Student: The target is heme oxygenase from Roseivivax: MRAGTDVRPDAADVRPRGFRARLASETRGAHEATERDFVAIEADPAAALPDFLAASRLAMRALSAARDGRPVDEEADILDRLVDALEHDCRSSGQAPLPDLPCPEPLDTLAVGYLVLGSRLGTEVLSRRTRAAGIALPRSFTISMPKGTWRAFCARLDGIDPDGPCADRIVSDARRGFDLHRAAAARVRSQTKDRRP

The starting nanobody is: EVQLVESGGGLVQPGGSLRLSCAASGFTFSDGWMSWVRQAPGKGLEWIGRIFTDDSTAYNPSLESLVTISRDNSKNTLYLQMNSLRAEDTATYYCARAEGGLFGFDDGMEYWGQGTTVTVSS

Modelled complex:
Amino acid sequence: MRAGTDVRPDAADVRPRGFRARLASETRGAHEATERDFVAIEADPAAALPDFLAASRLAMRALSAARDGRPVDEEADILDRLVDALEHDCRSSGQAPLPDLPCPEPLDTLAVGYLVLGSRLGTEVLSRRTRAAGIALPRSFTISMPKGTWRAFCARLDGIDPDGPCADRIVSDARRGFDLHRAAAARVRSQTKDRRP
Amino acid sequence: EVQLVESGGGLVQPGGSLRLSCAASGFTFSDGWMSWVRQAPGKGLEWIGRIFTDDSTAYNPSLESLVTISRDNSKNTLYLQMNSLRAEDTATYYCARAEGGLFGFDDGMEYWGQGTTVTVSS
């Protein structure tokens, strides 16, 4: 972590254009609401980790089940490995597996990729904080993007006509992907409440 | 260039209140998330809370009753109001800007101020 005024702005596409700008802008509300629902892991990783892993498992399983189309690509591979790691993490913590979220309608593969890859960027920061707190990293925190994956994914998004029907579908489906995370968090909160008689 | 400058720290008696400020420049202030973090002497970083682009907030549950985060977008200034201060609140307080969070888009780089020191002592 750096302190002081010598932090430089990132030279990467901090201000995206075209479809990426539209996607970021039109999902901002859902993204921020999801961040609020998951804030406990930032405040107290030790206390929040079991619930975070349980909610992440539900959300990533739902994204995996909802993927529209079946191409073999990096995002699908990352998602598969992440799901396997979350299953392991939940078993290792002694948690009984929660029932899956209701079967979602299909989601566009770029929308699913947006959620999956975005979560890996945030997990790098969370991993540093978790390690600094003396907590062993769960396996799911070690599932990272290969170098260049985010940049290549952004290039694919940049090829989308921002005024076309594909753009509309991807934006709508990305919002639904965030909503799946929120539903997962709510399910876990409901089960935790039931476990405290 | 991004610059974050905290101010308002100092010596305060137990039970007192203090408001810290963070003057920001070099980015579109209203488009970003801003956070407060503190570090007590010899301890690790402790996240205090975050303000989102719609000015809603989220707080560390252990501090929620003691702190309020707000901002004035017309002055590019972030605030932290602290009440009922105790000796354990002695720390250096930092404001931070992040372009992402748990579901963020950047490589996890954050921009931090230099900090302002609060000492709670009789």
């Amino acid at each position: 972590m750096r302190a002081g005024t010598d932090v430089r702005p990132d030279a990467a596409d901090v201000r995206p254009r075209g479809f990426r700008a539209r996607l970021a802008s039109e999902t901002r509300g859902a993204h921020e609401a999801t961040e609020r629902d998951f804030v406990a892991i930032e405040a107290d990783p030790a206390a929040a980790l079991p619930d975070f892993l349980a909610a992440s498992r539900l959300a990533m399983r739902a994204l995996s089940a909802a993927r529209d189309g079946r191409p073999v690509d990096e995002e699908a591979d990352i998602l598969d490995r992440l799901v396997d790691a979350l299953e392991h993490d939940c078993r290792s913590s002694g948690q009984a597996p929660l029932p899956d979220l209701p079967c979602p309608e299909p989601l566009d593969t770029l929308a699913v990729g947006y959620l999956v890859l975005g979560s890996r960027l945030g997990t790098e920061v969370l991993s540093r904080r978790t390690r600094a707190a003396g907590i062993a990293l769960p396996r799911s925190f070690t599932i990272s993007m290969p170098k260049g994956t985010w940049r290549a994914f952004c290039a694919r998004l940049d090829g989308i006509d921002p005024d076309g029907p594909c753009a509309d579908r991807i934006v709508s489906d990305a919002r639904r992907g965030f909503d799946l995370h929120r539903a997962a968090a709510a399910r876990v909160r409901s089960q935790t409440k039931d476990r405290r008689p | 260039e991004v610059q974050l400058v905290e101010s308002g720290g100092g010596l305060v008696q137990p039970g007192g209140s203090l408001r810290l400020s963070c003057a920001a420049s070099g980015f579109t202030f209203s488009d970003g998330w801003m956070s407060w973090v503190r570090q007590a002497p010899g301890k690790g970083l402790e996240w205090i809370g975050r303000i989102f682009t719609d000015d809603s907030t989220a707080y560390n549950p252990s501090l929620e009753s003691l702190v309020t985060i707000s901002r004035d977008n017309s002055k590019n200034t972030l605030y932290l109001q602290m009440n009922s201060l105790r000796a354990e609140d002695t720390a250096t307080y930092y404001c931070a800007r992040a372009e992402g969070g748990l579901f963020g888009f950047d490589d996890g780089m954050e921009y931090w101020g230099q900090g302002t020191t609060v000492t709670v002592s009789s």

Where does it sit?

Tutor: Against target helices carrying acidic Glu32, Glu35 and Glu42, basic Arg128 and Arg129, and hydrophobic residues such as Phe38 and Trp150. Numbering is sequential along each chain. All structures and outcomes here come from prediction, not measurement, and real binding may differ.

Student: What does the first step, R50N+D106K, do?

Tutor: Computed binding falls sharply, leaving no reliable placement. Binder Arg50 gives up a salt bridge to target Glu42, whereas Asp106 only grazed target Leu121. The bridge is a plausible cause, but the changes aren't separated.

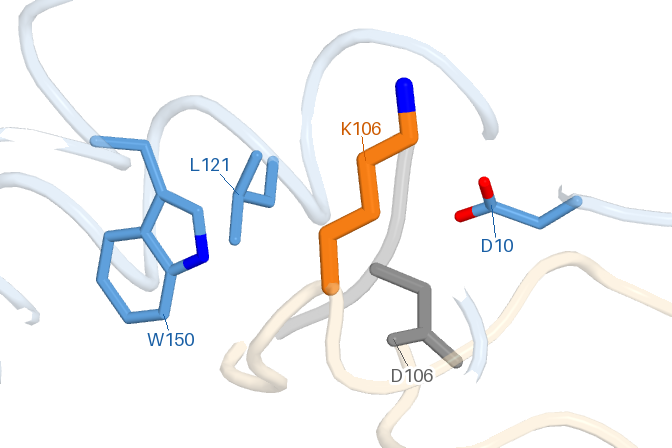
D106K near target Leu121 and Trp150, with the old side chain gray, the new orange and target residues blue. These views use one predicted model apiece and draw its polar contacts as dashes; the text goes by what most predictions agree on, which may be fewer bonds.

Student: And F52R+F103L+G104S?

Tutor: It is a far poorer predicted binder, with no settled position. Binder Phe52 lay against target Glu32, Glu35 and Arg36, Phe103 against target Phe38 and His181, and Gly104 near target Gly118. Losing the aromatic rings may matter.

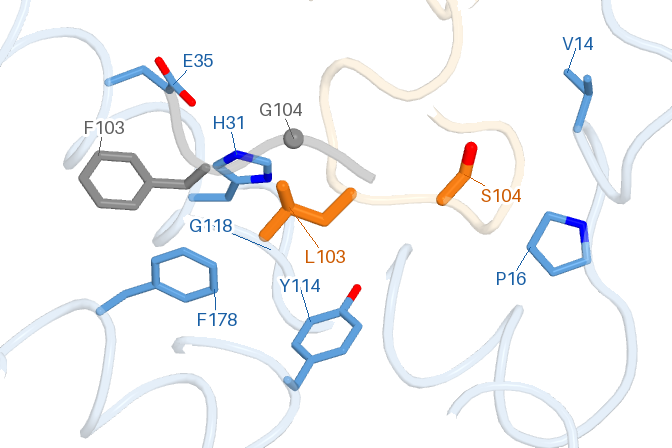
F103L+G104S laid onto the earlier pose, near target His31, Glu35 and Gly118.

Student: What about T53D+Y111I?

Tutor: Expected affinity drops steeply, and the placement becomes uncertain. Binder Thr53 hydrogen-bonded to target Glu32, which aspartate could repel. Binder Tyr111, which rested on target Arg8, is lost too.

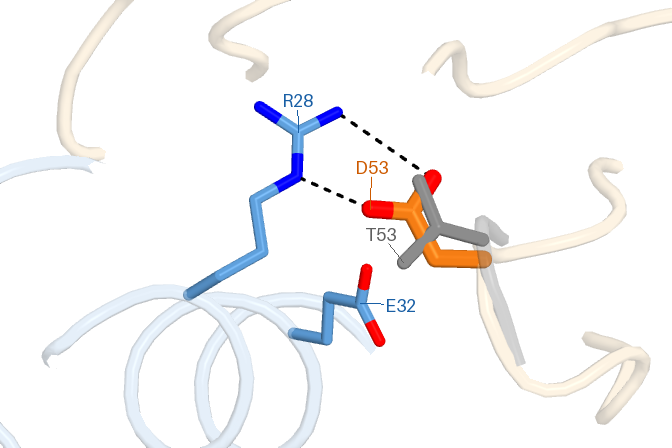
T53D beside target Arg28 and Glu32.

Student: How does F52R+G104Y+Y111F fare?

Tutor: Computed binding again goes far down, without a trustworthy complex. Arginine at binder position 52 might be repelled by target Arg36, or tyrosine might crowd the helix around target Gly118, but both are guesses.

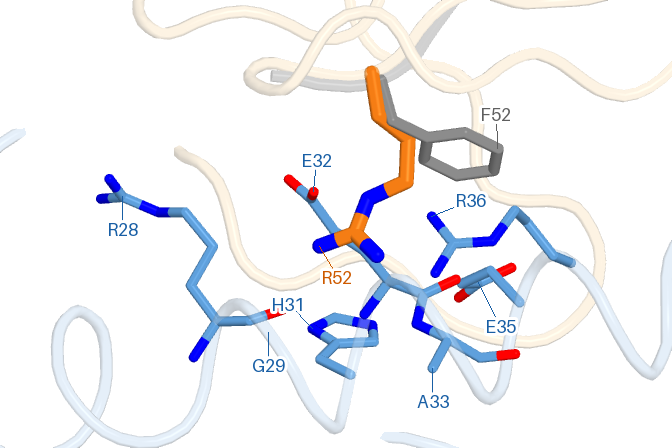
F52R laid onto the earlier pose, near target Glu32, Glu35 and Arg36.

Student: And G101I?

Tutor: It is a far better predicted binder and becomes the incumbent, the design that later changes build on. Gly101 in CDR3 scarcely met the target. Ile101 nestles against target Ile41, Glu42, Val125 and Leu126, and its backbone hydrogen-bonds to Glu35. The branched side chain probably fills a largely hydrophobic gap. The pose shifts too, and binder Trp47 gains a hydrogen bond to target Glu42.

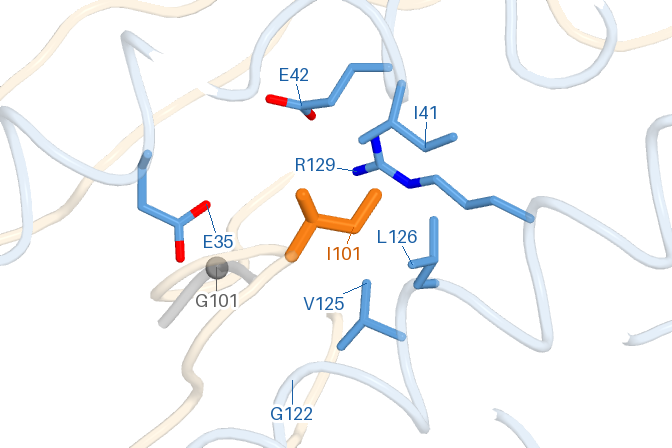
G101I among target Ile41, Glu42, Val125 and Leu126.

Student: What does G100K+F105M do?

Tutor: It is expected to reduce affinity greatly. Binder Met105 keeps the phenylalanine's contacts with target Tyr114, Gly118 and Trp150 but loses His31 and Phe178, while Lys100 adds no firm contact. A flat ring may fill this hollow better, though the lysine could also be responsible.

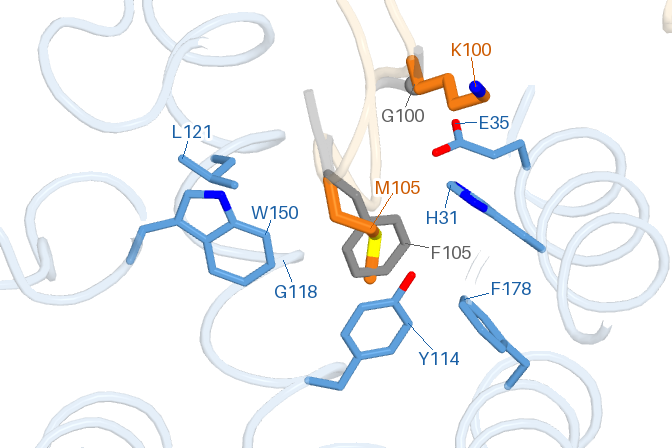
G100K+F105M near target His31, Tyr114, Trp150 and Phe178.

Student: And F27S+T53I?

Tutor: Computed binding goes down. Binder Ile53 keeps the backbone hydrogen bond to target Glu32 but lacks the hydroxyl that also bonded there, a likely cost. Binder position 27 has no steady target contact either way.

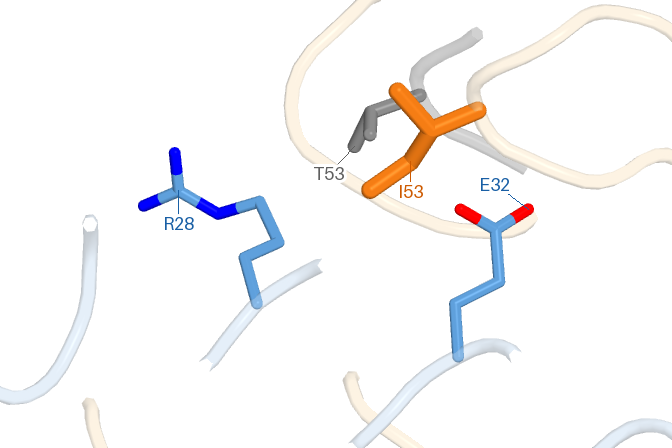
T53I beside target Arg28 and Glu32.

Student: What happens with D107G?

Tutor: Predicted binding is about the same, so the incumbent stays. Binder Asp107's hydrogen bond to target Trp150 disappears, suggesting it contributes little.

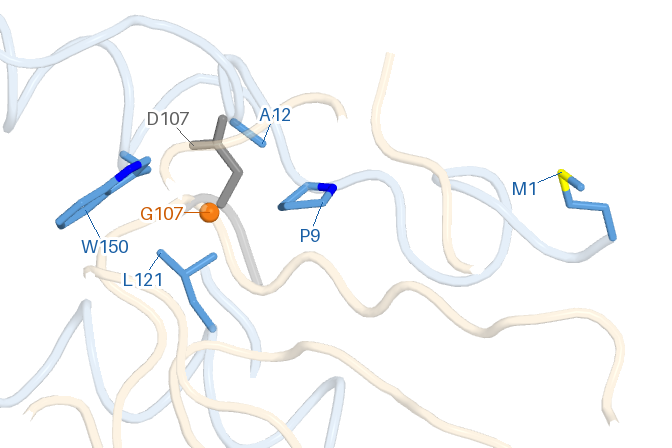
D107G near target Leu121 and Trp150.

Student: And E99Y?

Tutor: Expected affinity hardly moves, and the change isn't kept. Binder Glu99 leaned on target His31, while tyrosine finds no steady partner, so that contact looks dispensable.

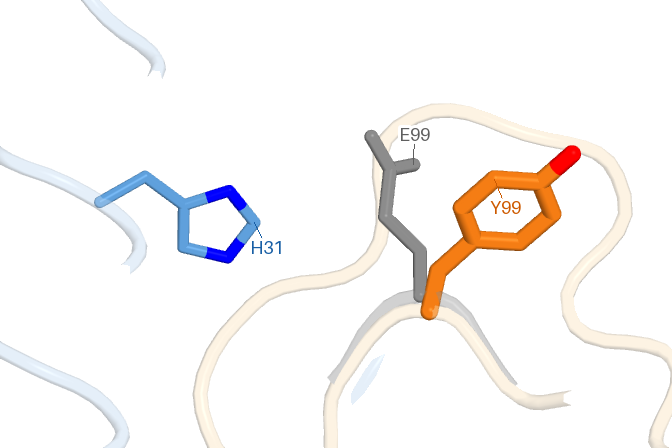
E99Y near target His31.

Student: How about F103Q+G104K+E110F?

Tutor: Computed binding holds level, and the incumbent remains. Binder Gln103 occupies much of the phenylalanine's pocket, adding hydrogen bonds to target His181 and the backbone of Leu115 and Ser119. Binder Lys104 reaches target Leu121, but Phe110 loses the glutamate's salt bridges to target Arg128 and Arg129. Gains may offset losses.

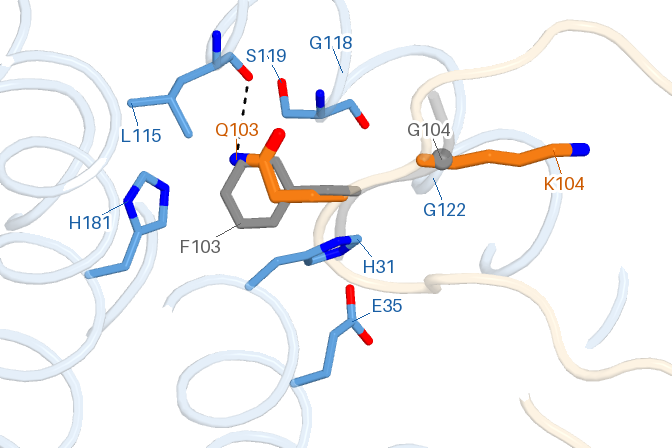
F103Q+G104K among target Leu115, Gly118, Ser119 and His181.

Student: And F52N+G104H?

Tutor: That is a poorer predicted binder. Binder Phe52 covered target Glu32 and Arg36, whereas asparagine only brushes Arg36. Binder His104 adds contact with target Leu121, Gly122 and Val125, so the missing ring is the likelier cause, though unproven.

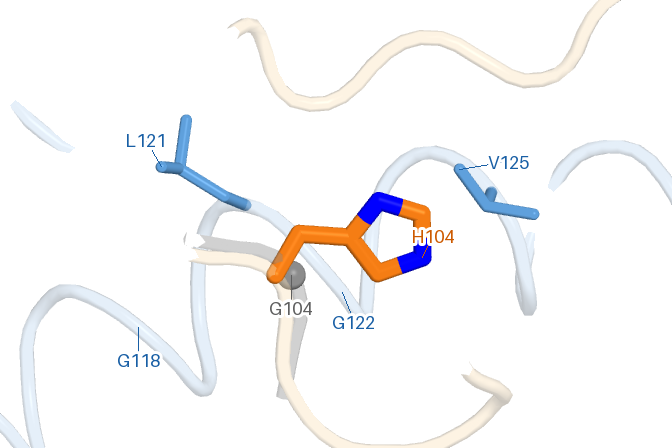
G104H beside target Gly118, Leu121, Gly122 and Val125.

Student: What does G104N+M109K give?

Tutor: Computed binding goes up, and both changes join G101I in the incumbent. Binder Asn104 retains the glycine's backbone hydrogen bond to target Gly118 and now lies against Leu121. Binder position 109 just trades a faint touch on target Arg128 for one on Val125. The added packing may help, but neither change is tested alone.

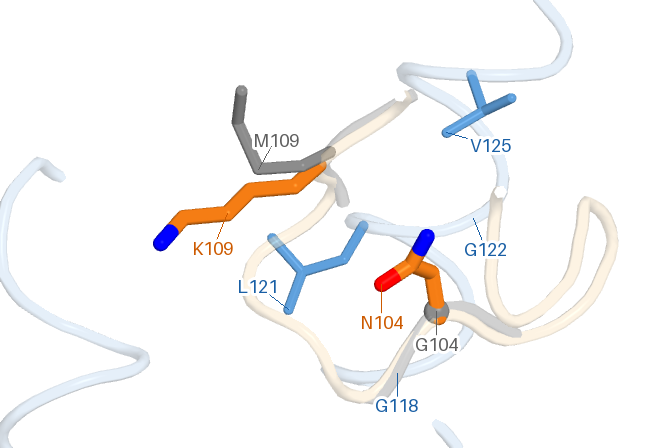
G104N+M109K near target Gly118, Leu121 and Val125.

Student: And G100R+E110W?

Tutor: A large loss of affinity is expected. Binder Trp110 abandons target Val125 and the salt bridges to Arg128 and Arg129, meeting Met1 instead. Binder Arg100 presses on target His31, and the pose shifts. Since an earlier step lost those bridges without net harm, replacing the small Gly100 may matter too.

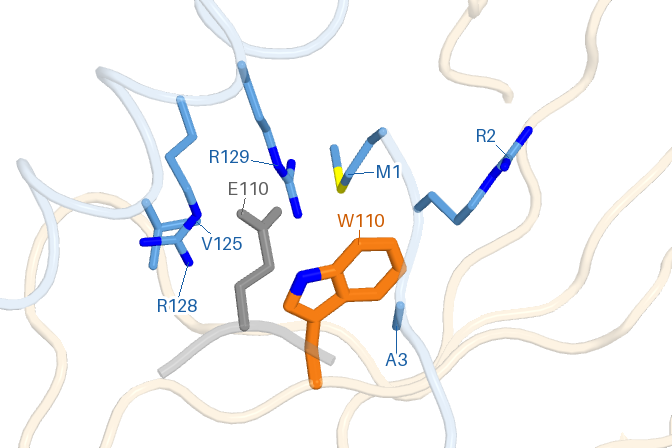
E110W with target Met1, Val125, Arg128 and Arg129.

Student: What about I101F?

Tutor: Predicted binding is essentially unchanged, so isoleucine stays. Binder Phe101 keeps the contacts with target Glu35, Glu42 and Val125 and extends to Leu126 and Arg129. Isoleucine apparently fills the space well enough.

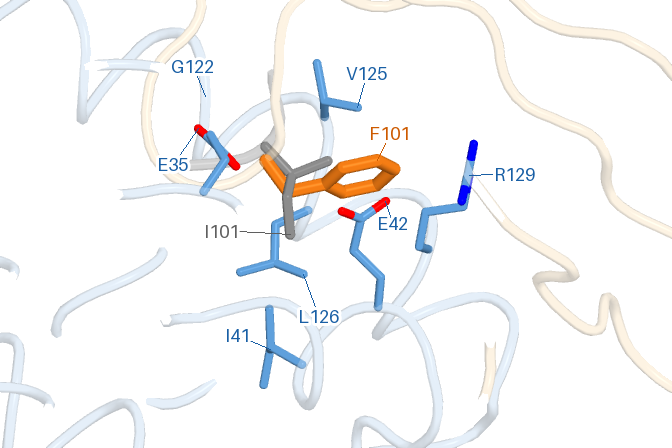
I101F among target Glu42, Val125, Leu126 and Arg129.

Student: And W33Y+E99N+E110K?

Tutor: This makes a much poorer predicted binder. Binder Lys110 puts positive charge beside target Arg128, probably turning attraction into repulsion. Binder Tyr33 gains a hydrogen bond to target His31 but loses tryptophan's bond to Glu32 and contact with Glu35, while Asn99 has no steady partner. The blame may be shared.

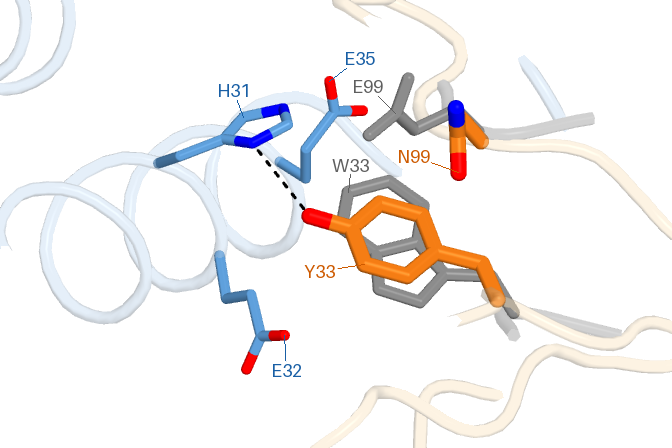
W33Y+E99N near target His31, Glu32 and Glu35.

Student: How does D54S+D107G+G108A do?

Tutor: It is expected to enhance affinity and becomes the incumbent. Binder Asp54 sat near the like charge of target Glu32, and serine hydrogen-bonds to it instead. Where glycine made only glancing contact, binder Ala108 rests against target Leu121 and Glu124, its backbone bonding to Arg128. Gly107 gives up packing against target Trp150. D107G alone was neutral earlier, so the other changes probably supply the gain.

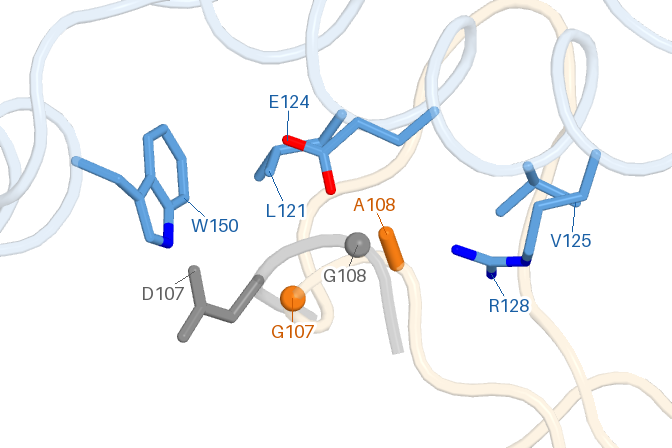
D107G+G108A near target Leu121, Glu124, Arg128 and Trp150.

Student: And F103S?

Tutor: Computed binding goes down. Binder Ser103 preserves the backbone hydrogen bonds to target His31 and Glu35 but no longer reaches Leu115, Ser119, Phe178 or His181, and the pose shifts. Serine seems too short for a pocket that phenylalanine or glutamine can span.

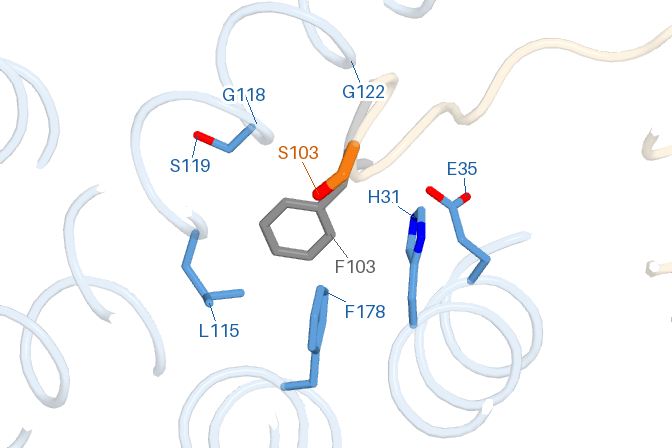
F103S among target His31, Leu115, Ser119 and Phe178.

Student: Which design comes out best overall?

Tutor: The incumbent carrying D54S+G101I+G104N+D107G+G108A+M109K, a far better predicted binder than the start: EVQLVESGGGLVQPGGSLRLSCAASGFTFSDGWMSWVRQAPGKGLEWIGRIFTSDSTAYNPSLESLVTISRDNSKNTLYLQMNSLRAEDTATYYCARAEGILFNFDGAKEYWGQGTTVTVSS

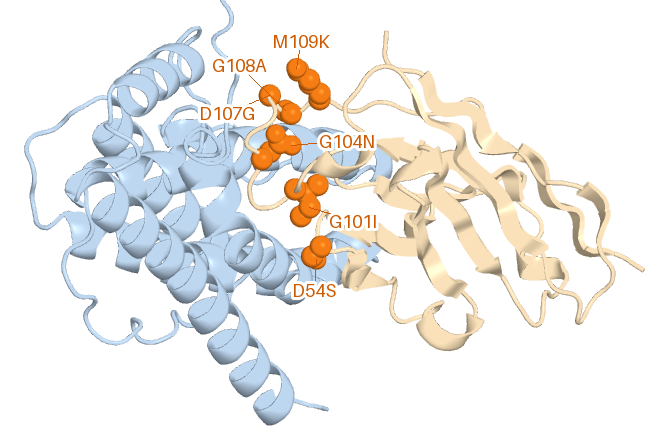
The final complex, with the target pale blue, the binder pale orange and side chains that differ from the start as orange spheres.

Student: So what does this target want from a binder?

Tutor: The predictions favor a CDR3 that fills the space between the helices. The clearest evidence is for a substantial hydrophobic side chain at binder position 101, against target Val125 and Leu126, and one at 103 long enough to reach target Leu115 and Phe178. Backbone hydrogen bonds tie this loop to target His31, Glu35 and Gly118.

Less certainly, since the changes came in groups, they favor keeping the binder's aromatic Trp33, Phe52 and Phe105, with Asn104 and Ala108 against target Leu121. Small hydroxyl side chains at binder positions 53 and 54 suit target Glu32, binder Arg50 pairs with target Glu42, and binder Glu110 with target Arg128 and Arg129. On the binder, they argue against acids at 53 or 54, a positive charge at 110, long basic residues at 100 and a short side chain at 103.